Side-chain substitutions in a minibinder for an Omegavirus HNH endonuclease

Target, an Omegavirus HNH endonuclease (possibly one domain of it): MEPDAELWRDIPDYEGLYQASNQGRIRSIDRVIKQASPHGGIIERRMPGRVLAPWAHSADGRPWVSLSCGGKVKRLGVHVLVARAFWGVAPSDKPMALHRNGDPFDNRPENLYWGDNADNMNDAVRHGTHVATRRTECPYGHALADPNIKWTSDRRGRECKACCNANGWARAQRKKGLSPAESDKRAYADRRYAEIMNHQ

Starting minibinder, 82 residues: PDFWGQLSPEQRAEVLREFSSEARDIVALHPQHAETLAEARRLLAAGDFEGWEERVLQIIEESGLAEEAYLIVIDEINRALQ

Structure prediction before any mutation:
Amino acid sequence: MEPDAELWRDIPDYEGLYQASNQGRIRSIDRVIKQASPHGGIIERRMPGRVLAPWAHSADGRPWVSLSCGGKVKRLGVHVLVARAFWGVAPSDKPMALHRNGDPFDNRPENLYWGDNADNMNDAVRHGTHVATRRTECPYGHALADPNIKWTSDRRGRECKACCNANGWARAQRKKGLSPAESDKRAYADRRYAEIMNHQ
Amino acid sequence: PDFWGQLSPEQRAEVLREFSSEARDIVALHPQHAETLAEARRLLAAGDFEGWEERVLQIIEESGLAEEAYLIVIDEINRALQ
Repeated sequence: MEPDAELWRDIPDYEGLYQASNQGRIRSIDRVIKQASPHGGIIERRMPGRVLAPWAHSADGRPWVSLSCGGKVKRLGVHVLVARAFWGVAPSDKPMALHRNGDPFDNRPENLYWGDNADNMNDAVRHGTHVATRRTECPYGHALADPNIKWTSDRRGRECKACCNANGWARAQRKKGLSPAESDKRAYADRRYAEIMNHQ
Repeated sequence: PDFWGQLSPEQRAEVLREFSSEARDIVALHPQHAETLAEARRLLAAGDFEGWEERVLQIIEESGLAEEAYLIVIDEINRALQ
């Protein structure tokens, strides 16, 4: 099965100059630029279209590009441009382009939606730190995914539910005067993990 | 996520050379921009792309000049990163 071709759409207000893709990329379109020469006359330079390399804005860490049109250059977020190209102008009551999965570098249109400040705050709390630094497994190798996810009380982190259960079991054993080995706790956690994942 | 750091020293030198050439041509026609363009060059040489961009955008906004120089530098960077 062949992968789908990358789809490019004009960016509103930059038609014929810049496009956004369904892979979260921005490209320039071929243009001719004209410059006055200090030696007289006009120099023409043909500039081919290119995919633009984004940079991380120091204030928010999201990828940004600069778009040039009509003697003006604007710094614009890649997520905003992709959202405008694929979903249209933001509603007045939902002016923010937000990431469904919390990854600021995943700017595919299906990962983007228009929201408000409450949506933004809820997403930030749900996702915690930057997605690129999140673990996918606990130290025992259990998936940090539903239904095995337990969110910390501050909602900034994810914990392995099976491991939390095993820690509680080990504490109960110690209250009974026992000293469970690490291997016993690991075995308990592994069994609990299997139960959790099978009772979805 | 600093694309300037992704460029080789040779690539950075080429970008700086392109900007320096464009800046010289602008100053020859519009000497009132010499100080701002010199500072822009210094910032680019130091790897401060955001500072460089801010100075060039200032000239574009104030006078309508240098948009072409901006595009040329950006194209050189994008070409080098592809």

The site lay mostly on the target's strands, where nonpolar side chains such as Ile33, Met47, Trp55 and Val73 sat among serines and arginines. Binder helix 4 ran across this surface, with further contacts from helix 1, helix 3 and both ends of the chain.

All structures and outcomes here were computed, so each verdict reflects a predicted interface and not a laboratory measurement. Each variant was built on and compared with the best design so far, called the template.

1. I60V left predicted binding essentially unchanged. Binder Ile60, in helix 3, only grazed target Gly71, Lys72 and Val73, and the shorter valine did the same, suggesting that the missing carbon had contributed little. A salt bridge appeared between binder Glu18 and target Arg45 without evident benefit, and the starting design remained the template.

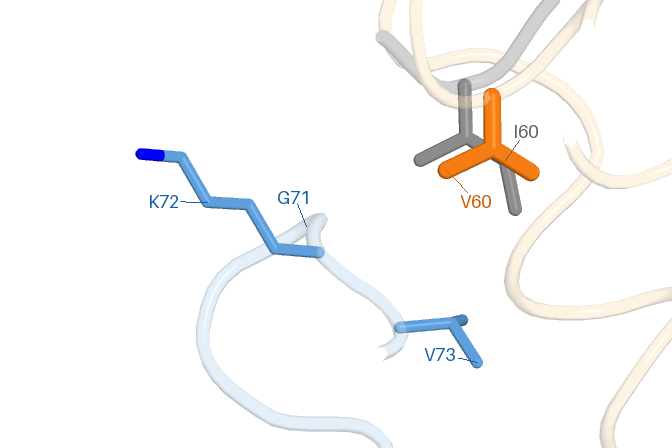
I60V beside target Gly71, Lys72 and Val73, with the old side chain gray, the new one orange and target residues blue. In every panel, a dashed line is a polar contact in that particular model; the text counts only contacts that most of the models share.

2. E67L made predicted binding far weaker. Binder Glu67, in helix 4, had rested against target Ser68 and Gly71, hydrogen bonding to the serine and to the glycine backbone. The variant could not be placed reliably on the target and was dropped. Leucine's side chain cannot form hydrogen bonds, which probably made it a poor partner for these polar groups.

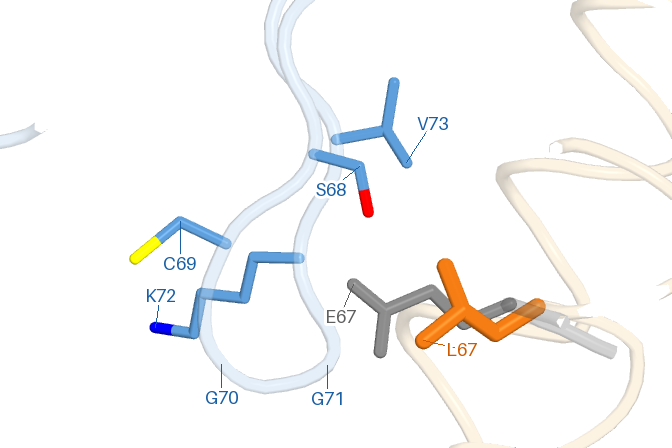
E67L overlaid on the template's pose, with target Ser68 through Val73.

3. L71I ranked far worse and was not kept. Binder Leu71, in helix 4, had nestled among target Arg31, Ile33, Met47 and Ser68, whereas isoleucine gave no dependable arrangement of the complex. The two residues share size and nonpolar character, but isoleucine branches nearer the backbone, so shape may have mattered here.

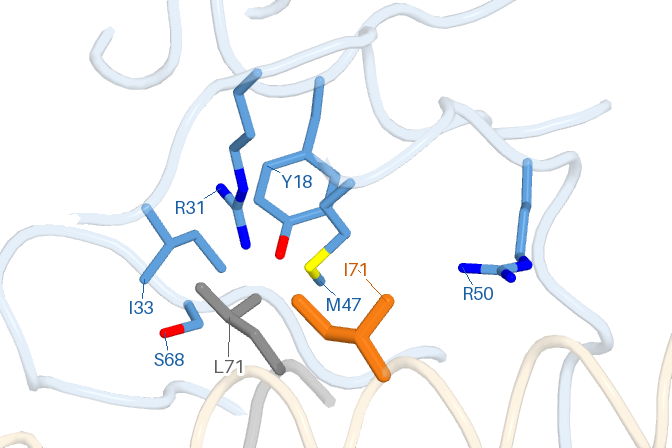
L71I among target Arg31, Ile33, Met47 and Ser68.

4. With L71Y, predicted affinity was much lower. The leucine's fit around target Ile33 and Met47 gave way to an uncertain placement, and the template kept Leu71. Tyrosine's rigid ring and hydroxyl may have been too bulky or polar; taken with isoleucine, the result suggested a pocket closely matched to leucine.

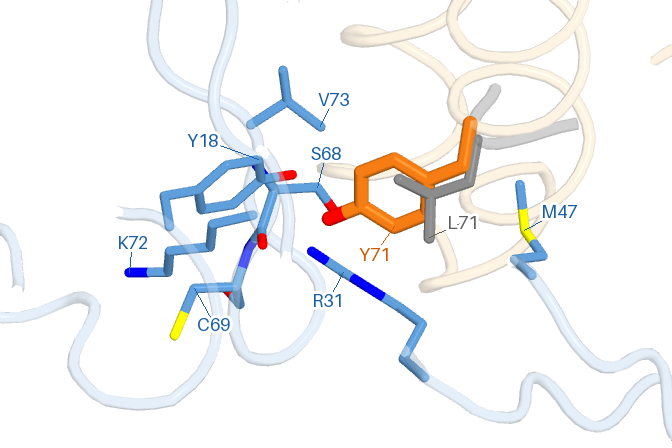
L71Y overlaid on the template's pose, near target Tyr18, Arg31, Met47 and Ser68.

5. E67T + Q82D was expected to be a much weaker binder and was discarded. In the template, Glu67 hydrogen bonded to target Ser68 and Gly71, and the binder's last residue, Gln82, to the backbone of target Val51. No trustworthy complex emerged. Both replacements were polar but shorter and may have failed to reach those partners, though their effects could not be separated.

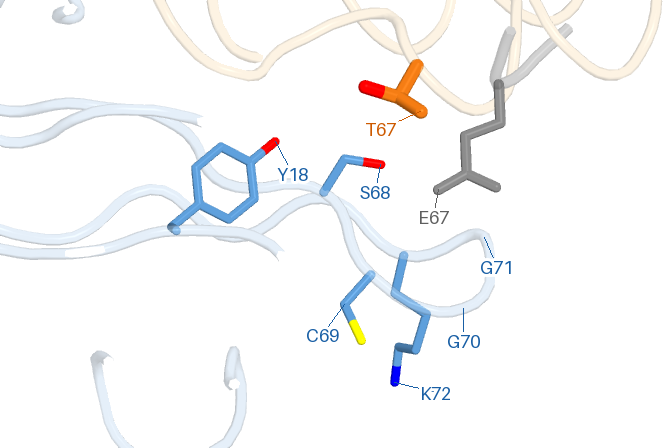
E67T near target Tyr18 and Ser68 through Lys72.

6. P1M + E67I ranked far below the template, which stayed in place. Binder Pro1 had only brushed target Ala56, while isoleucine at 67 removed the carboxylate that bonded to target Ser68 and Gly71. The new contacts were too uncertain to read. Position 67 was the likelier cause, given E67L, but the methionine was not tested alone.

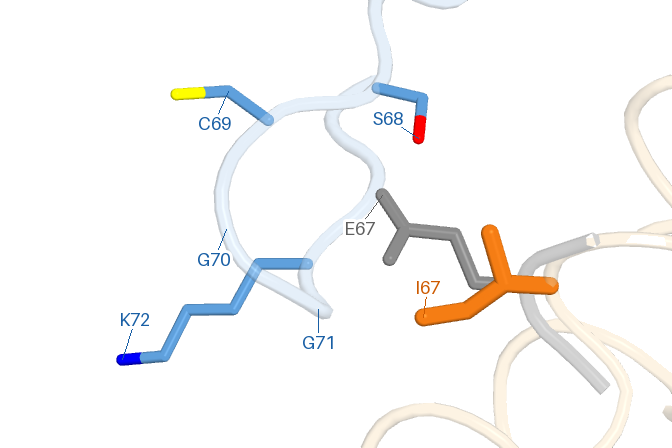
E67I superimposed on the template's pose, beside target Ser68 through Lys72.

7. For R55K + E67I, predicted binding was far weaker, and neither substitution was retained. Binder Arg55, in helix 3, had no consistent target contact, and lysine preserved its charge. As with every replacement of binder Glu67, the binder found no convincing position, which again pointed toward the glutamate's hydrogen bonds without clearing R55K.

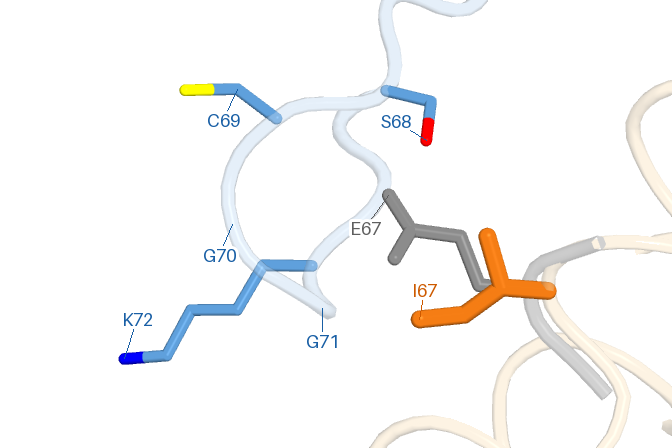
E67I on the template's pose, with target Ser68, Cys69, Gly70, Gly71 and Lys72.

8. D2N ranked better and became the template. Neither aspartate nor asparagine at this position in the binder's N-terminal loop touched the target consistently. The substitution removed a negative charge with little change in size, but the contacts did not explain the gain.

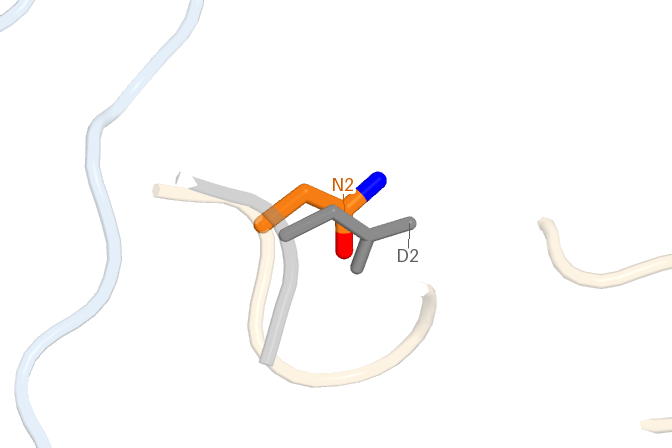
D2N, with no target residue near enough to be drawn.

9. F49Y raised predicted affinity and was carried forward with D2N. Binder Phe49, in helix 3, had leaned on target Trp55 in the starting design, but in this comparison neither ring held a steady contact. Elsewhere, binder Asn78 gained packing against target Arg50, and binder Glu67 lost its packing against target Ser68. How the added hydroxyl helped was unclear.

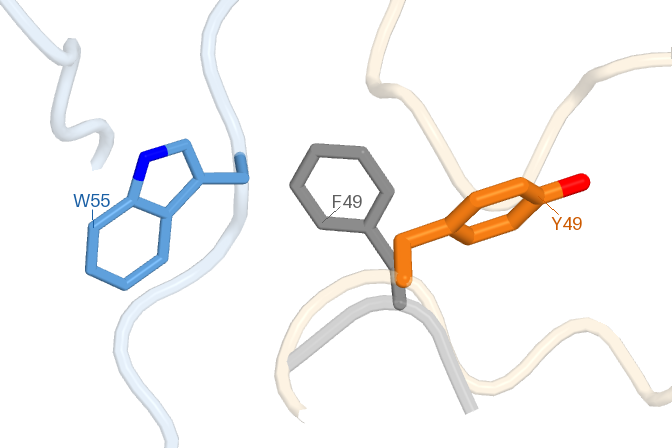
F49Y beside target Trp55.

10. R12Q gave much weaker predicted binding and was rejected. Binder position 12, in helix 1, made no lasting target contact as either residue, yet binder Phe3 lost its packing against target Pro54, Ala56 and Pro63. The arginine may have helped position the N-terminal loop from within the binder, one way a residue outside an interface can still affect it.

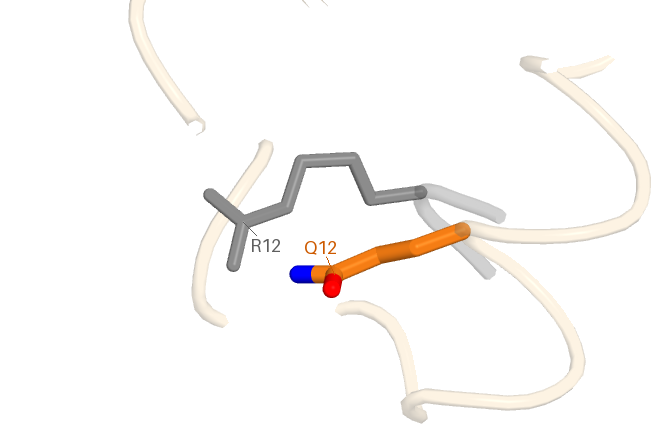
R12Q, with no target residue within drawing distance.

11. F3P + I74Q was expected to be a stronger binder, and both substitutions joined the template. Binder Phe3 had lain against target Pro54, Trp55, Ala56 and Pro63; proline lay against Ala53, Pro54 and Trp55. In helix 4, Gln74 lightly touched target Trp55, where isoleucine had made no regular contact. Binder Asn2 now packed against target Trp55 and hydrogen bonded to the Ala56 backbone, and binder Glu18 gained a salt bridge to target Arg45. Meanwhile, binder Trp4 lost its contacts with target Ala53 and its backbone hydrogen bond to Pro54. Proline restricts the backbone and may have settled the loop in a new arrangement, but neither substitution could be credited alone.

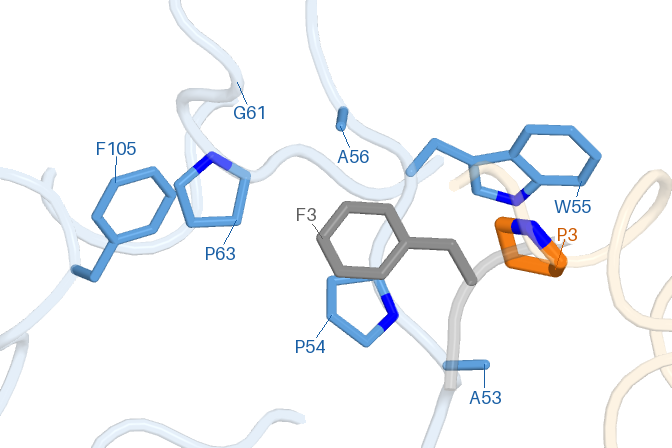
F3P with target Ala53 through Ala56, Gly61, Pro63 and Phe105.

12. A28L + E53W ranked far lower and was set aside. Binder Ala28, in helix 1, had just skimmed target Pro38, and binder Glu53, in helix 3, had formed a salt bridge with target Arg75. The variant had no reliable binding geometry. Tryptophan could not supply that charge pairing, and either larger side chain might have crowded the interface, so the cause remained open.

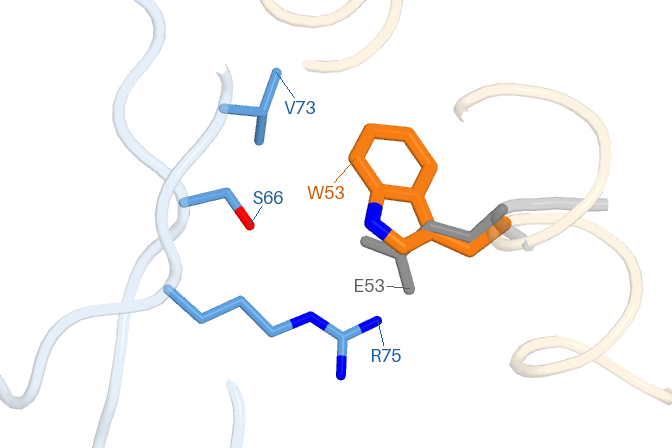
E53W overlaid on the template's pose, near target Ser66, Val73 and Arg75.

13. Predicted affinity fell sharply with W4V + D25M, leaving the template unchanged. Binder Trp4 had packed against target Trp55, which valine scarcely reached, while in helix 1 Met25 met target Pro38 as aspartate had. Binder Asn2 lost its hydrogen bond to target Ala56, and binder Pro3 its packing against Ala53 and Pro54; a new hydrogen bond from binder Glu53 to target Ser66 did not compensate. These losses suggested that the large indole ring had supported the loop, although losing the charge of Asp25 could also have mattered.

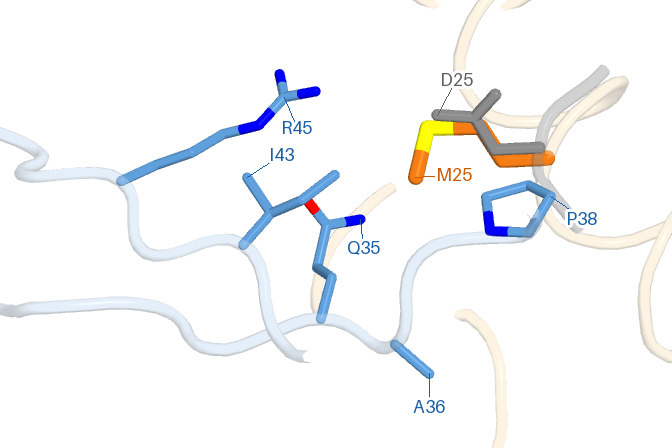
D25M near target Gln35, Ala36, Pro38, Ile43 and Arg45.

14. D75T ranked much worse and was not adopted. Binder Asp75, in helix 4, had sat against target Met47 and Arg50 and formed a salt bridge with the arginine. With threonine, the complex could not be modelled confidently. Loss of the charge pair was a plausible cause, perhaps compounded by threonine's branched side chain, which tends to suit helices poorly.

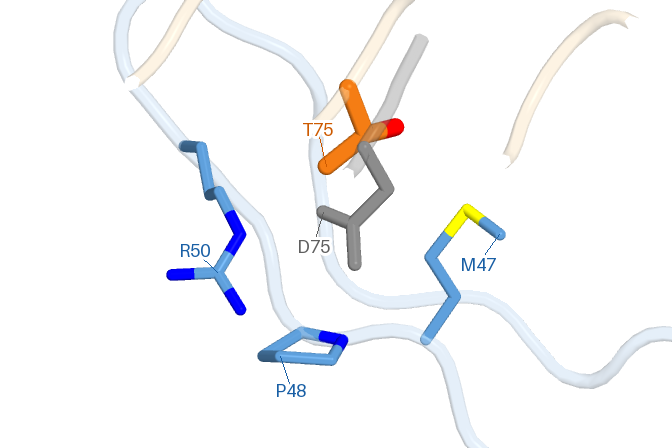
D75T superimposed on the template's pose, with target Met47, Pro48 and Arg50.

15. E22L + Q74V weakened predicted binding, and the template stood. Binder Glu22, in helix 1, had made a hydrogen bond to target Gln35 and a salt bridge to Arg45; leucine kept only a glancing contact with Gln35. Binder Val74 lacked glutamine's light touch on target Trp55. Binder Glu76 picked up a salt bridge to Arg45, possibly cushioning the loss, while binder Asn2 lost its bond to target Ala56. Either substitution could have contributed.

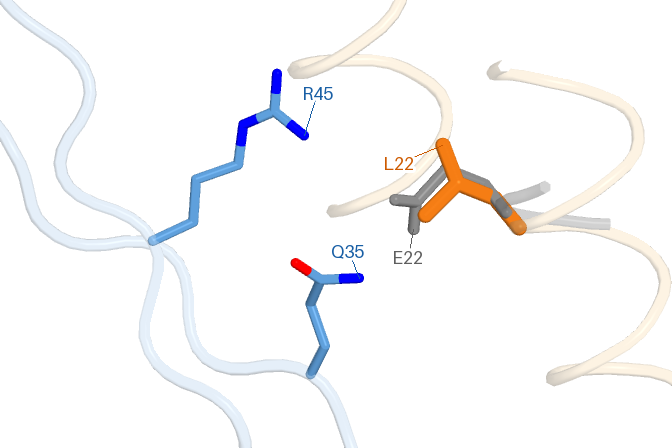
E22L beside target Gln35 and Arg45.

The best design overall was variant 11, which carried D2N + F3P + F49Y + I74Q. It ranked far better than the starting design, and its interface was predicted with confidence.

Final sequence: PNPWGQLSPEQRAEVLREFSSEARDIVALHPQHAETLAEARRLLAAGDYEGWEERVLQIIEESGLAEEAYLIVQDEINRALQ

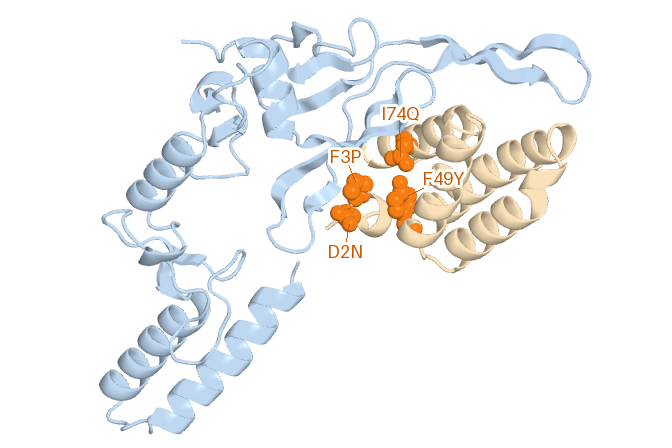
The whole final complex, with the target pale blue, the binder pale orange and side chains that differ from the start as orange spheres.

For this target, the predictions favored a binder whose helix 4 offered a long hydrogen bond acceptor, Glu67, to the target backbone at Cys69 and Gly71; a well-fitted nonpolar Leu71 to the pocket around target Ile33 and Met47; and an acidic Asp75 to target Arg50. Single substitutions supported all three. Binder Glu22 and Glu53 paired with target Arg45 and Arg75, though these acids were changed only alongside other residues. Binder Tyr70 and Asn78 added packing and hydrogen bonds but were never varied.

Around target Trp55, the predictions favored binder Asn2 and Tyr49, along with Pro3 and Gln74 as a pair, and probably a large aromatic residue at position 4. They disfavored nonpolar or shorter side chains at 67, isoleucine or tyrosine at 71, removal of the acids facing target arginines, and glutamine in place of binder Arg12, even though that residue made no steady contact with the target.